The binder covers a patch on a nuclease homologue from Pseudomonadota where a helix lies beside a β-strand and its adjoining loops. The target chain, which may be one domain of a larger protein, is: MRLAEIDTPESAQPYGSRAKQELSRLVFGKTVSVKVHDTDRYGRKVGRVYTDDTDVNAEMVRLGAAWVYRKYASDQRLYTLEKRARQNRAGLWNLPEAQQVPPWEWRKARR

The starting design, a 79-residue minibinder, is: QPPRKYILLERIRAEDPYSADTFLEVVDIAAKFGDKVKKAGGFKSPVVEVKKVGNYYYLTAILDEEALEELERRLRALQ

The predicted pose of the binder on its target:
Amino acid sequence: MRLAEIDTPESAQPYGSRAKQELSRLVFGKTVSVKVHDTDRYGRKVGRVYTDDTDVNAEMVRLGAAWVYRKYASDQRLYTLEKRARQNRAGLWNLPEAQQVPPWEWRKARR
Amino acid sequence: QPPRKYILLERIRAEDPYSADTFLEVVDIAAKFGDKVKKAGGFKSPVVEVKKVGNYYYLTAILDEEALEELERRLRALQ
């Protein structure tokens, strides 16, 4: 499943392992709720994930662990969080600029 | 707030409960079940709760009483 309106680096992509570690930390030992949206063009389900006190999709963006996926992004708060994360050089935004490749572009290059 | 009813979807053994890969697999299963509930009941955005208890993940659909009654009605119509 893809997290709704965001996209995380692939495992082999720069920051990919760190993004997975951040996601695990946010949900470790907690009950989560998945609000189910539509299916993406690749057949993957799209959902928004929450814990008791955290919007996990938004927190991943705030931490610089995910890109806002513009094709489906209707939540304007996510764009603000991404802009702030870029300005603060949070997470992946602290990588060399050449390594700041959106995961959807990364996938195209790798087929 | 109206009382919620739960429908247990699945129990998944957590081989590595601290792995992001395990979490993503569980969330994917939860999303697939939620999509089935959405289509069967005509719900727009059903919620599926994922709860870890010991070495298992428990997936339940969260429906209010009105939604549950509608789902039950549709399932009876399918026999």

The binder's first helix rests against target Lys20, Leu23, Val27 and Met1, while its second strand makes backbone hydrogen bonds to target Val32, Val34 and Val36. All structures here are predicted, and each outcome is a computed rating of the interface that no experiment has checked. Every trial is built on and compared with the baseline, meaning the best design up to that point.

Trial 1 changes binder Val47 to Glu in the pairing strand, where the valine only grazes target Ser33 and Val34. Predicted binding is weaker. The variant has no reliable placement on the target, so its contacts are unknown. Glutamate favors strands less than valine does, which may unsettle the pairing.

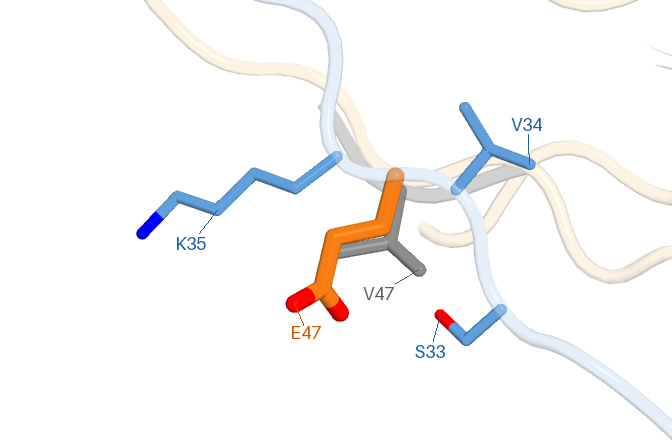
Val47 to Glu near target Ser33, Val34 and Lys35, with the old side chain in gray, the new one in orange and target residues in blue. Here and below, any dashes link polar atoms that lie close in one sampled model; the discussion ignores those that don't recur across predictions.

Trial 2 combines Phe23 to Met, Leu24 to Ile and Lys38 to Glu, all in the binder's first helix. Phe23 sits against target Val27 and Val32, Leu24 against target Leu23, and Lys38 forms a salt bridge with target Asp38. The variant is far inferior by the score, and its docking is uncertain. Losing an aromatic ring and facing an aspartate with another acid are both plausible costs, but they cannot be separated here.

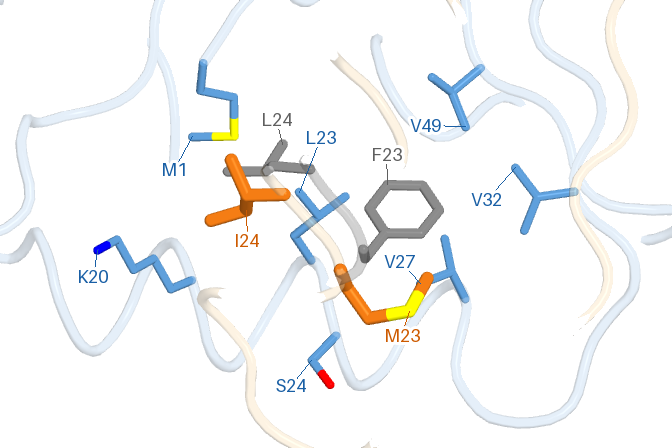
Phe23 to Met and Leu24 to Ile, with target Leu23, Val27 and Val32.

In trial 3, the mutation is Tyr18 to Lys, at a binder loop residue that leans on target Phe28. Predicted binding weakens, and no dependable bound arrangement emerges. This version of the interface may rely on the contact between the two rings, though that need not hold in other backgrounds.

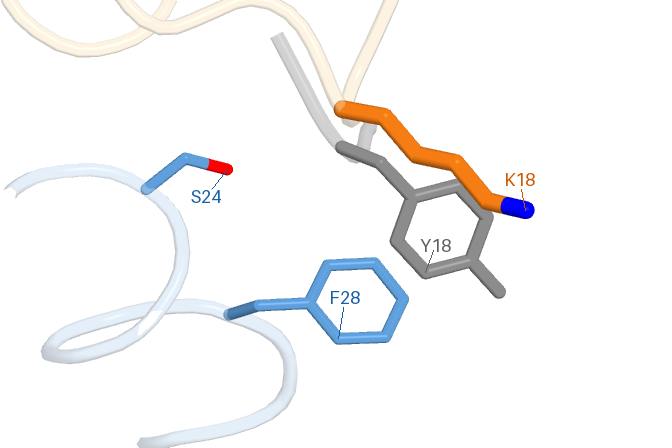
Tyr18 to Lys beside target Ser24 and Phe28.

Trial 4 makes Leu24 to Asn, Asp28 to Arg and Val48 to Leu. On the binder helix, Leu24 touches target Leu23 and Asp28 hydrogen-bonds to the backbone of target Met1. On the strand, Val48 pairs with target Val34. The result is much weaker predicted binding, with no trustworthy complex. Asparagine puts a polar group on a greasy patch, but any of the three mutations could be responsible.

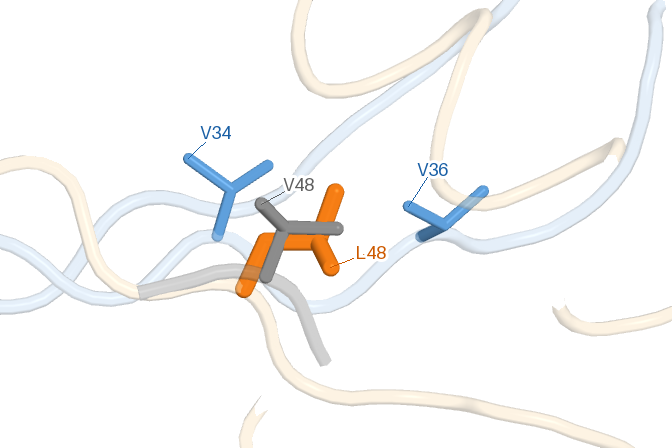
Val48 to Leu with target Val34 and Val36.

Trial 5 pairs Glu10 to Asp with Ser45 to Glu. Binder Glu10, in the first strand, has no consistent contact with the target, while Ser45, in the loop before the pairing strand, rests on target Lys35. This design is inferior by the score and cannot be positioned with confidence. An acid near a lysine looks attractive on paper, yet this combination shows no benefit from it.

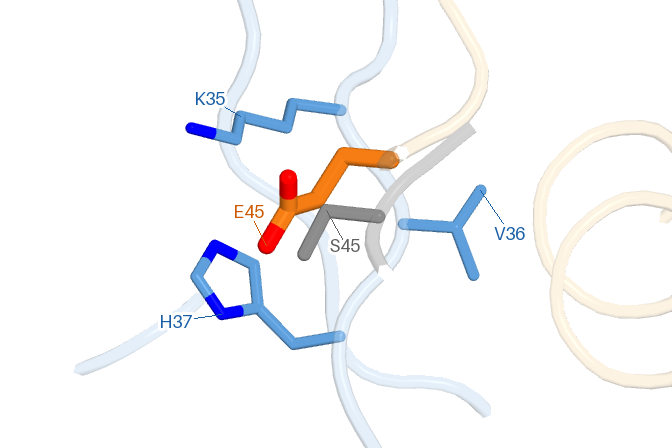
Ser45 to Glu overlaid on the baseline's pose, near target Lys35, Val36 and His37.

Trial 6 changes only Val48 to Tyr, at the binder residue whose backbone bonds to target Val34. Predicted binding comes out weaker, and the binding mode is unresolved. Tyrosine has the same backbone groups to offer, so the likely trouble is fitting a large ring where the two strands meet.

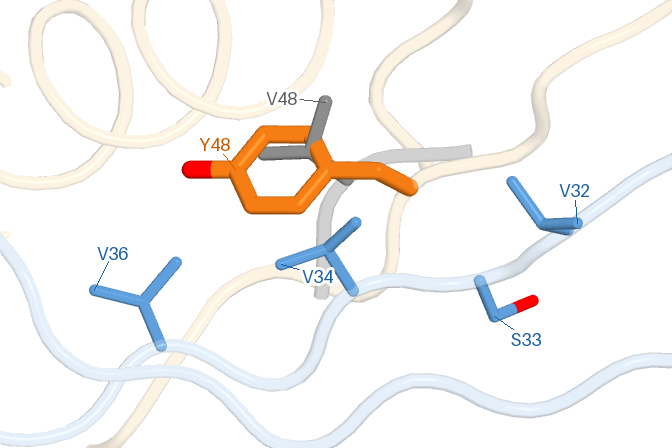
Val48 to Tyr overlaid on the baseline's pose, with target Val32, Ser33, Val34 and Val36.

For trial 7, the mutation is Asp21 to Gly, at a binder helix position that forms a salt bridge with target Lys20. By the score, the variant is inferior, and its position on the target is in doubt. Glycine removes the charge pair and also tends to loosen helices, so either effect could contribute.

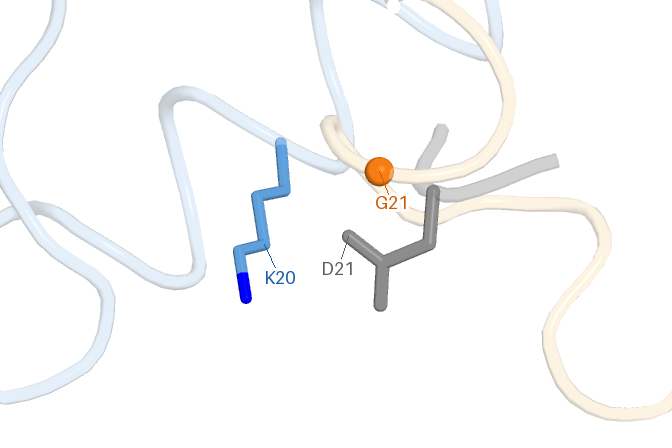
Asp21 to Gly opposite target Lys20.

Trial 8 tests Ser45 to Asp, at the binder loop position against target Lys35. Predicted binding is weaker, with no convincing docked structure. Both acids tried here have now appeared in inferior designs, this one on its own. The loop may prefer a small neutral residue, although the contacts do not explain why.

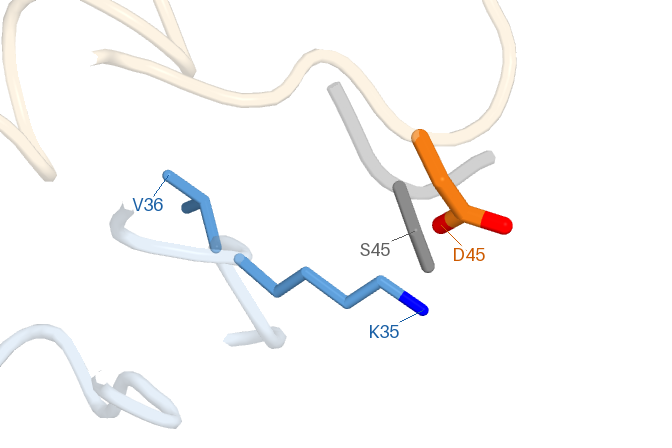
Ser45 to Asp near target Lys35 and Val36.

Trial 9 is Val50 to Ile. This binder strand residue meets target Val32 through both a backbone hydrogen bond and its side chain. Predicted binding is essentially unchanged, so the baseline stays. Isoleucine keeps the hydrogen bond and packs against target Val34 instead. Both residues are β-branched and hydrophobic, which probably makes them interchangeable here.

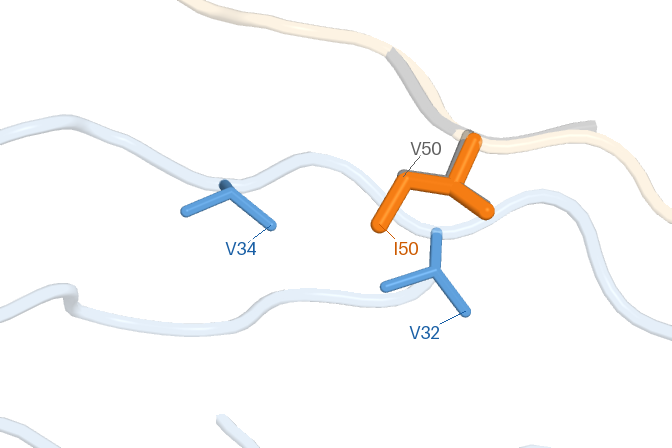
Val50 to Ile with target Val32 and Val34.

Trial 10 brings together Gly34 to His, Lys38 to Arg and Pro46 to Arg. On the binder helix, Gly34 just brushes target Val36 and Lys38 pairs with target Asp38, while Pro46 in the strand makes a backbone bond to target Val36. The variant is far inferior by the score and has no reliable pose. Two large side chains arrive near the same valine, so crowding is a reasonable guess, but no single mutation can be blamed.

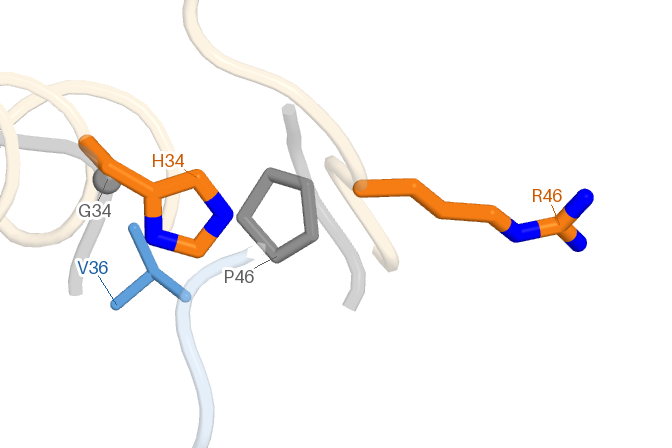
Pro46 to Arg and Gly34 to His around target Val36.

Trial 11 makes Pro46 to Val alone, where the binder strand begins its pairing at target Val36. Predicted binding is stronger, and this becomes the baseline. The backbone bond remains. Elsewhere, binder Asp21 now packs against target Lys20 and binder Lys38 against target His37, while binder Val27 loses its contact with target Met1 and binder Asp28 loses its hydrogen bond there. Valine is compact, favors strands and has the backbone NH that proline lacks, so it probably gives a more regular strand.

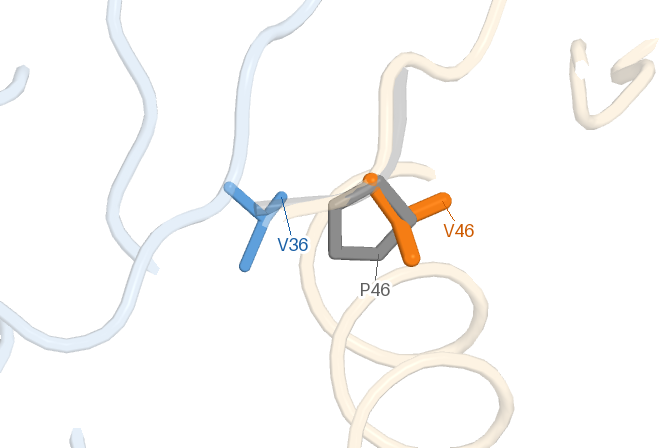
Pro46 to Val next to target Val36.

Trial 12 applies Leu8 to Ile, Phe43 to Val and Val46 to Pro. Binder Leu8, in the first strand, and Phe43, in a loop, have no lasting target contacts, and Val46 bonds to target Val36. Predicted binding is much weaker. Proline keeps the backbone bond, but binder Lys38 loses its packing on target His37. Undoing the previous gain probably explains some of the drop, and the other two mutations, still out of contact, might disturb the binder's own fold.

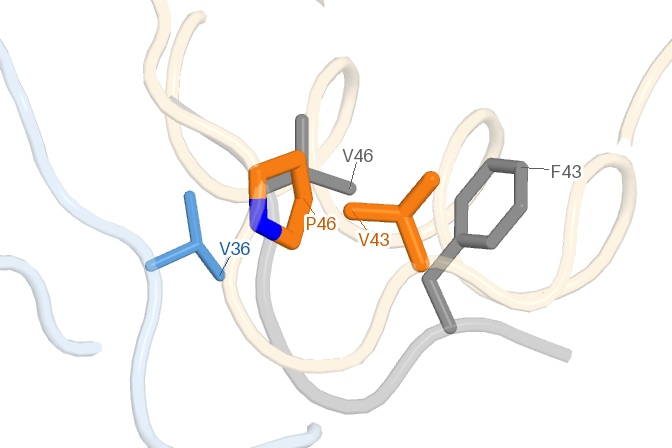
Val46 to Pro and Phe43 to Val, with target Val36.

Trial 13 combines Tyr18 to Lys, Lys38 to Met and Val47 to Thr. These binder residues lie against target Phe28, His37 and Lys35, respectively. By the score, the design is level with the baseline, and it is not carried forward. Lys18 still touches Phe28, Met38 packs on target His37 and Asp38, and Thr47 only skims the target strand. The lysine that hurt in trial 3 is tolerated here, perhaps because Val46 steadies the interface or the accompanying mutations compensate.

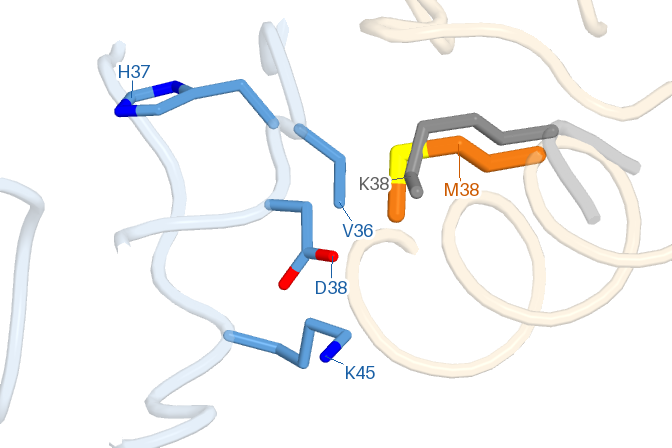
Lys38 to Met with target Val36, His37, Asp38 and Lys45.

Trial 14 makes Ala20 to Ile and Phe23 to Trp on the binder helix. The alanine touches target Lys20, and the phenylalanine touches target Val27 and Val32. The pair is superior by the score, and both mutations join the baseline. Ile20 reaches target Lys20, Leu23 and Ser24, while Trp23 adds target Leu23 and Val49 to its old partners. Binder Asp21 and Val27 give up packing on target Lys20 and Val34, respectively. The larger side chains seem to fill the hydrophobic surface between the target's helix and strands better, though their separate contributions are unknown.

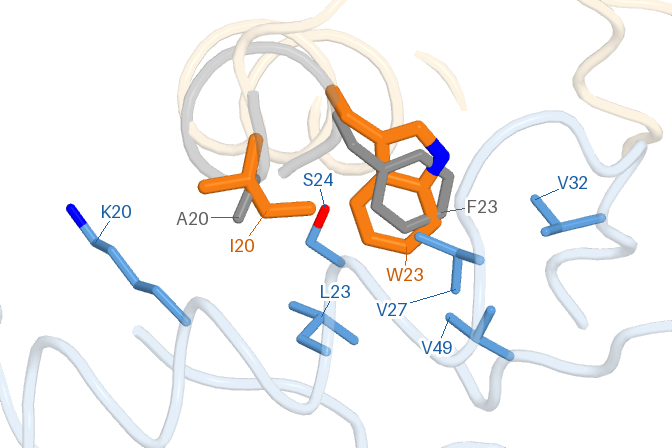
Phe23 to Trp and Ala20 to Ile against target Lys20, Leu23, Ser24, Val27, Val32 and Val49.

In trial 15, the mutation is Val46 to Trp, at the binder's backbone bond with target Val36. Predicted binding is far weaker, and the complex is no longer well defined. Along with the arginine variant in trial 10, this suggests that there is room for valine here but not for a much bigger residue.

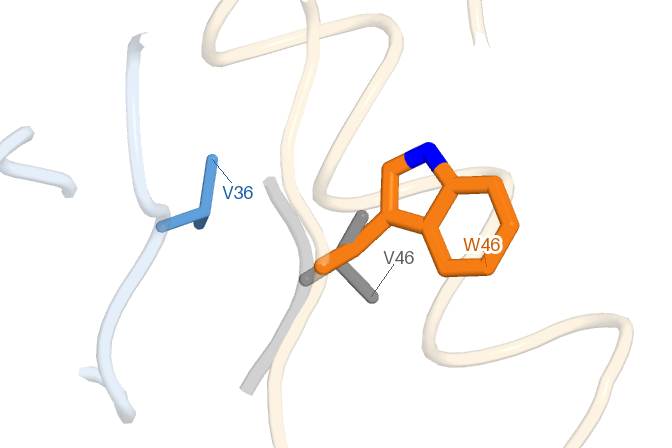
Val46 to Trp beside target Val36.

Trial 16 introduces Tyr6 to Arg, Leu24 to Met and Lys38 to Arg. Binder Tyr6, in the first strand, makes no regular target contact. Leu24 touches target Met1 and Leu23, and Lys38 packs on target His37 and forms a salt bridge with target Asp38. Predicted binding is stronger, so all three are carried forward. Arg6 stays out of contact, Met24 keeps the same partners, and Arg38 packs on His37 and Asp38 without the salt bridge. These modest differences do not explain the gain, but they do show that Arg38, also present in trial 10, can be accommodated.

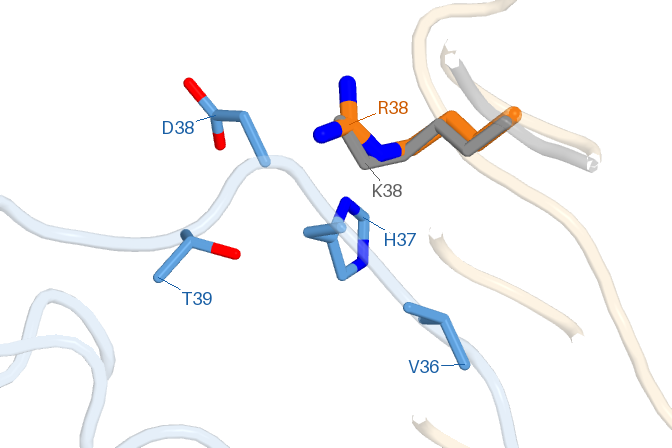
Lys38 to Arg with target Val36, His37, Asp38 and Thr39.

Trial 17 couples Asp21 to Tyr with Lys51 to Leu. Binder Asp21 holds the salt bridge with target Lys20, and Lys51, in the pairing strand, lightly touches target Thr31. The variant is inferior by the score. Tyr21 hydrogen-bonds to target Ser11 and packs on Lys20, while Leu51 remains marginal. Binder Met24 gains contact with Lys20 as Ile20 loses it. Since glycine at position 21 also lowered predicted binding, the missing charge pair is the likeliest cause.

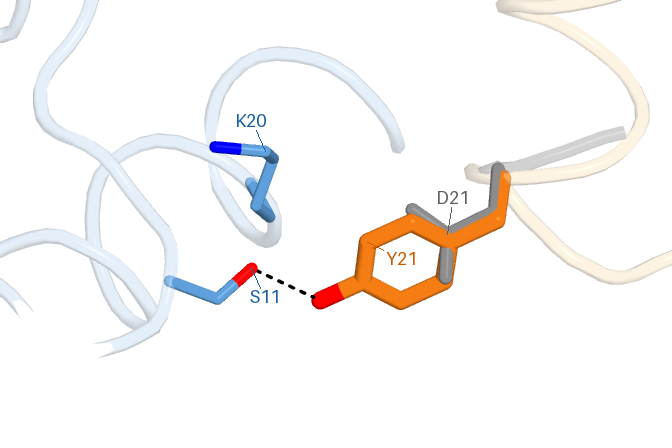
Asp21 to Tyr with target Ser11 and Lys20.

Trial 18 makes Lys44 to Leu and Val48 to Lys. Binder Lys44 is a loop residue at the fringe of target Val36, His37 and Asp38, and Val48 pairs with target Val34. Predicted binding becomes much weaker, with no credible placement. A charge among the target's valines would plausibly be costly, although Leu44 may contribute too.

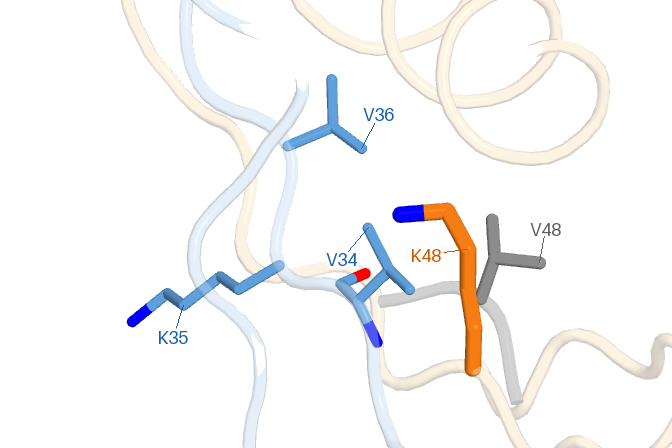
Val48 to Lys overlaid on the baseline's pose, with target Val34, Lys35 and Val36.

Trial 19 changes Gly34 to Phe, where the binder helix makes glancing contact with target Val36. By the score it is far inferior, and its docking is unreliable. Like the histidine variant in trial 10, it suggests that a ring does not fit here and that glycine lets the helix approach closely.

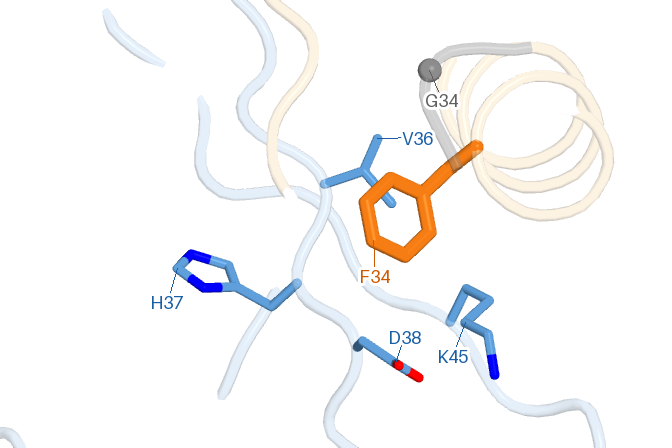
Gly34 to Phe near target Val36, His37, Asp38 and Lys45.

The best design overall comes from trial 16 and carries Tyr6 to Arg, Ala20 to Ile, Phe23 to Trp, Leu24 to Met, Lys38 to Arg and Pro46 to Val. Its predicted binding is far stronger than that of the start, and its interface is modelled with confidence. Its sequence is: QPPRKRILLERIRAEDPYSIDTWMEVVDIAAKFGDKVRKAGGFKSVVVEVKKVGNYYYLTAILDEEALEELERRLRALQ

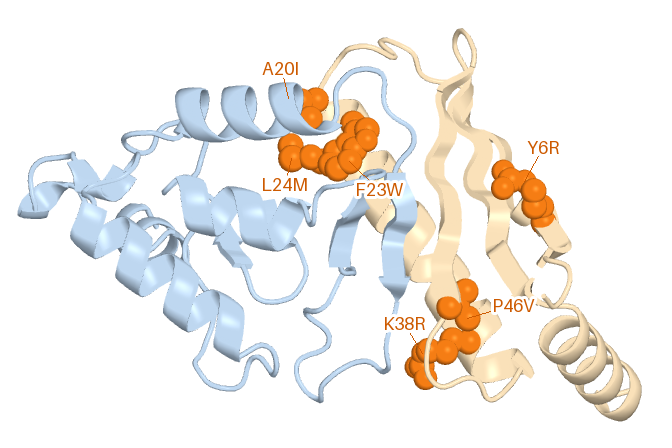
The whole final complex, with the target in pale blue, the binder in pale orange and the side chains that differ from the start as orange spheres.

For this target, the predictions favor a binder strand paired with target Val32, Val34 and Val36, using compact β-branched residues: valine at binder positions 46 and 48, and valine or isoleucine at 50. They also favor generous hydrophobic side chains on the binder helix, with Ile20, Trp23 and Met24 surrounding target Leu23 and the tryptophan reaching target Val27, Val32 and Val49. At the edges, they support keeping binder Asp21 opposite target Lys20, Tyr18 against target Phe28 and a long side chain such as arginine at 38 against target His37 and Asp38, although positions 18 and 38 show some latitude.

The predictions argue against rings at binder position 34, proline or bulk at 46, acids at 45 or 47, and replacing Val48, since every variant that did so was inferior by the score. Added size appears to pay on the hydrophobic face around target Leu23, while the strand junction near target Val34 and Val36 seems to need small residues.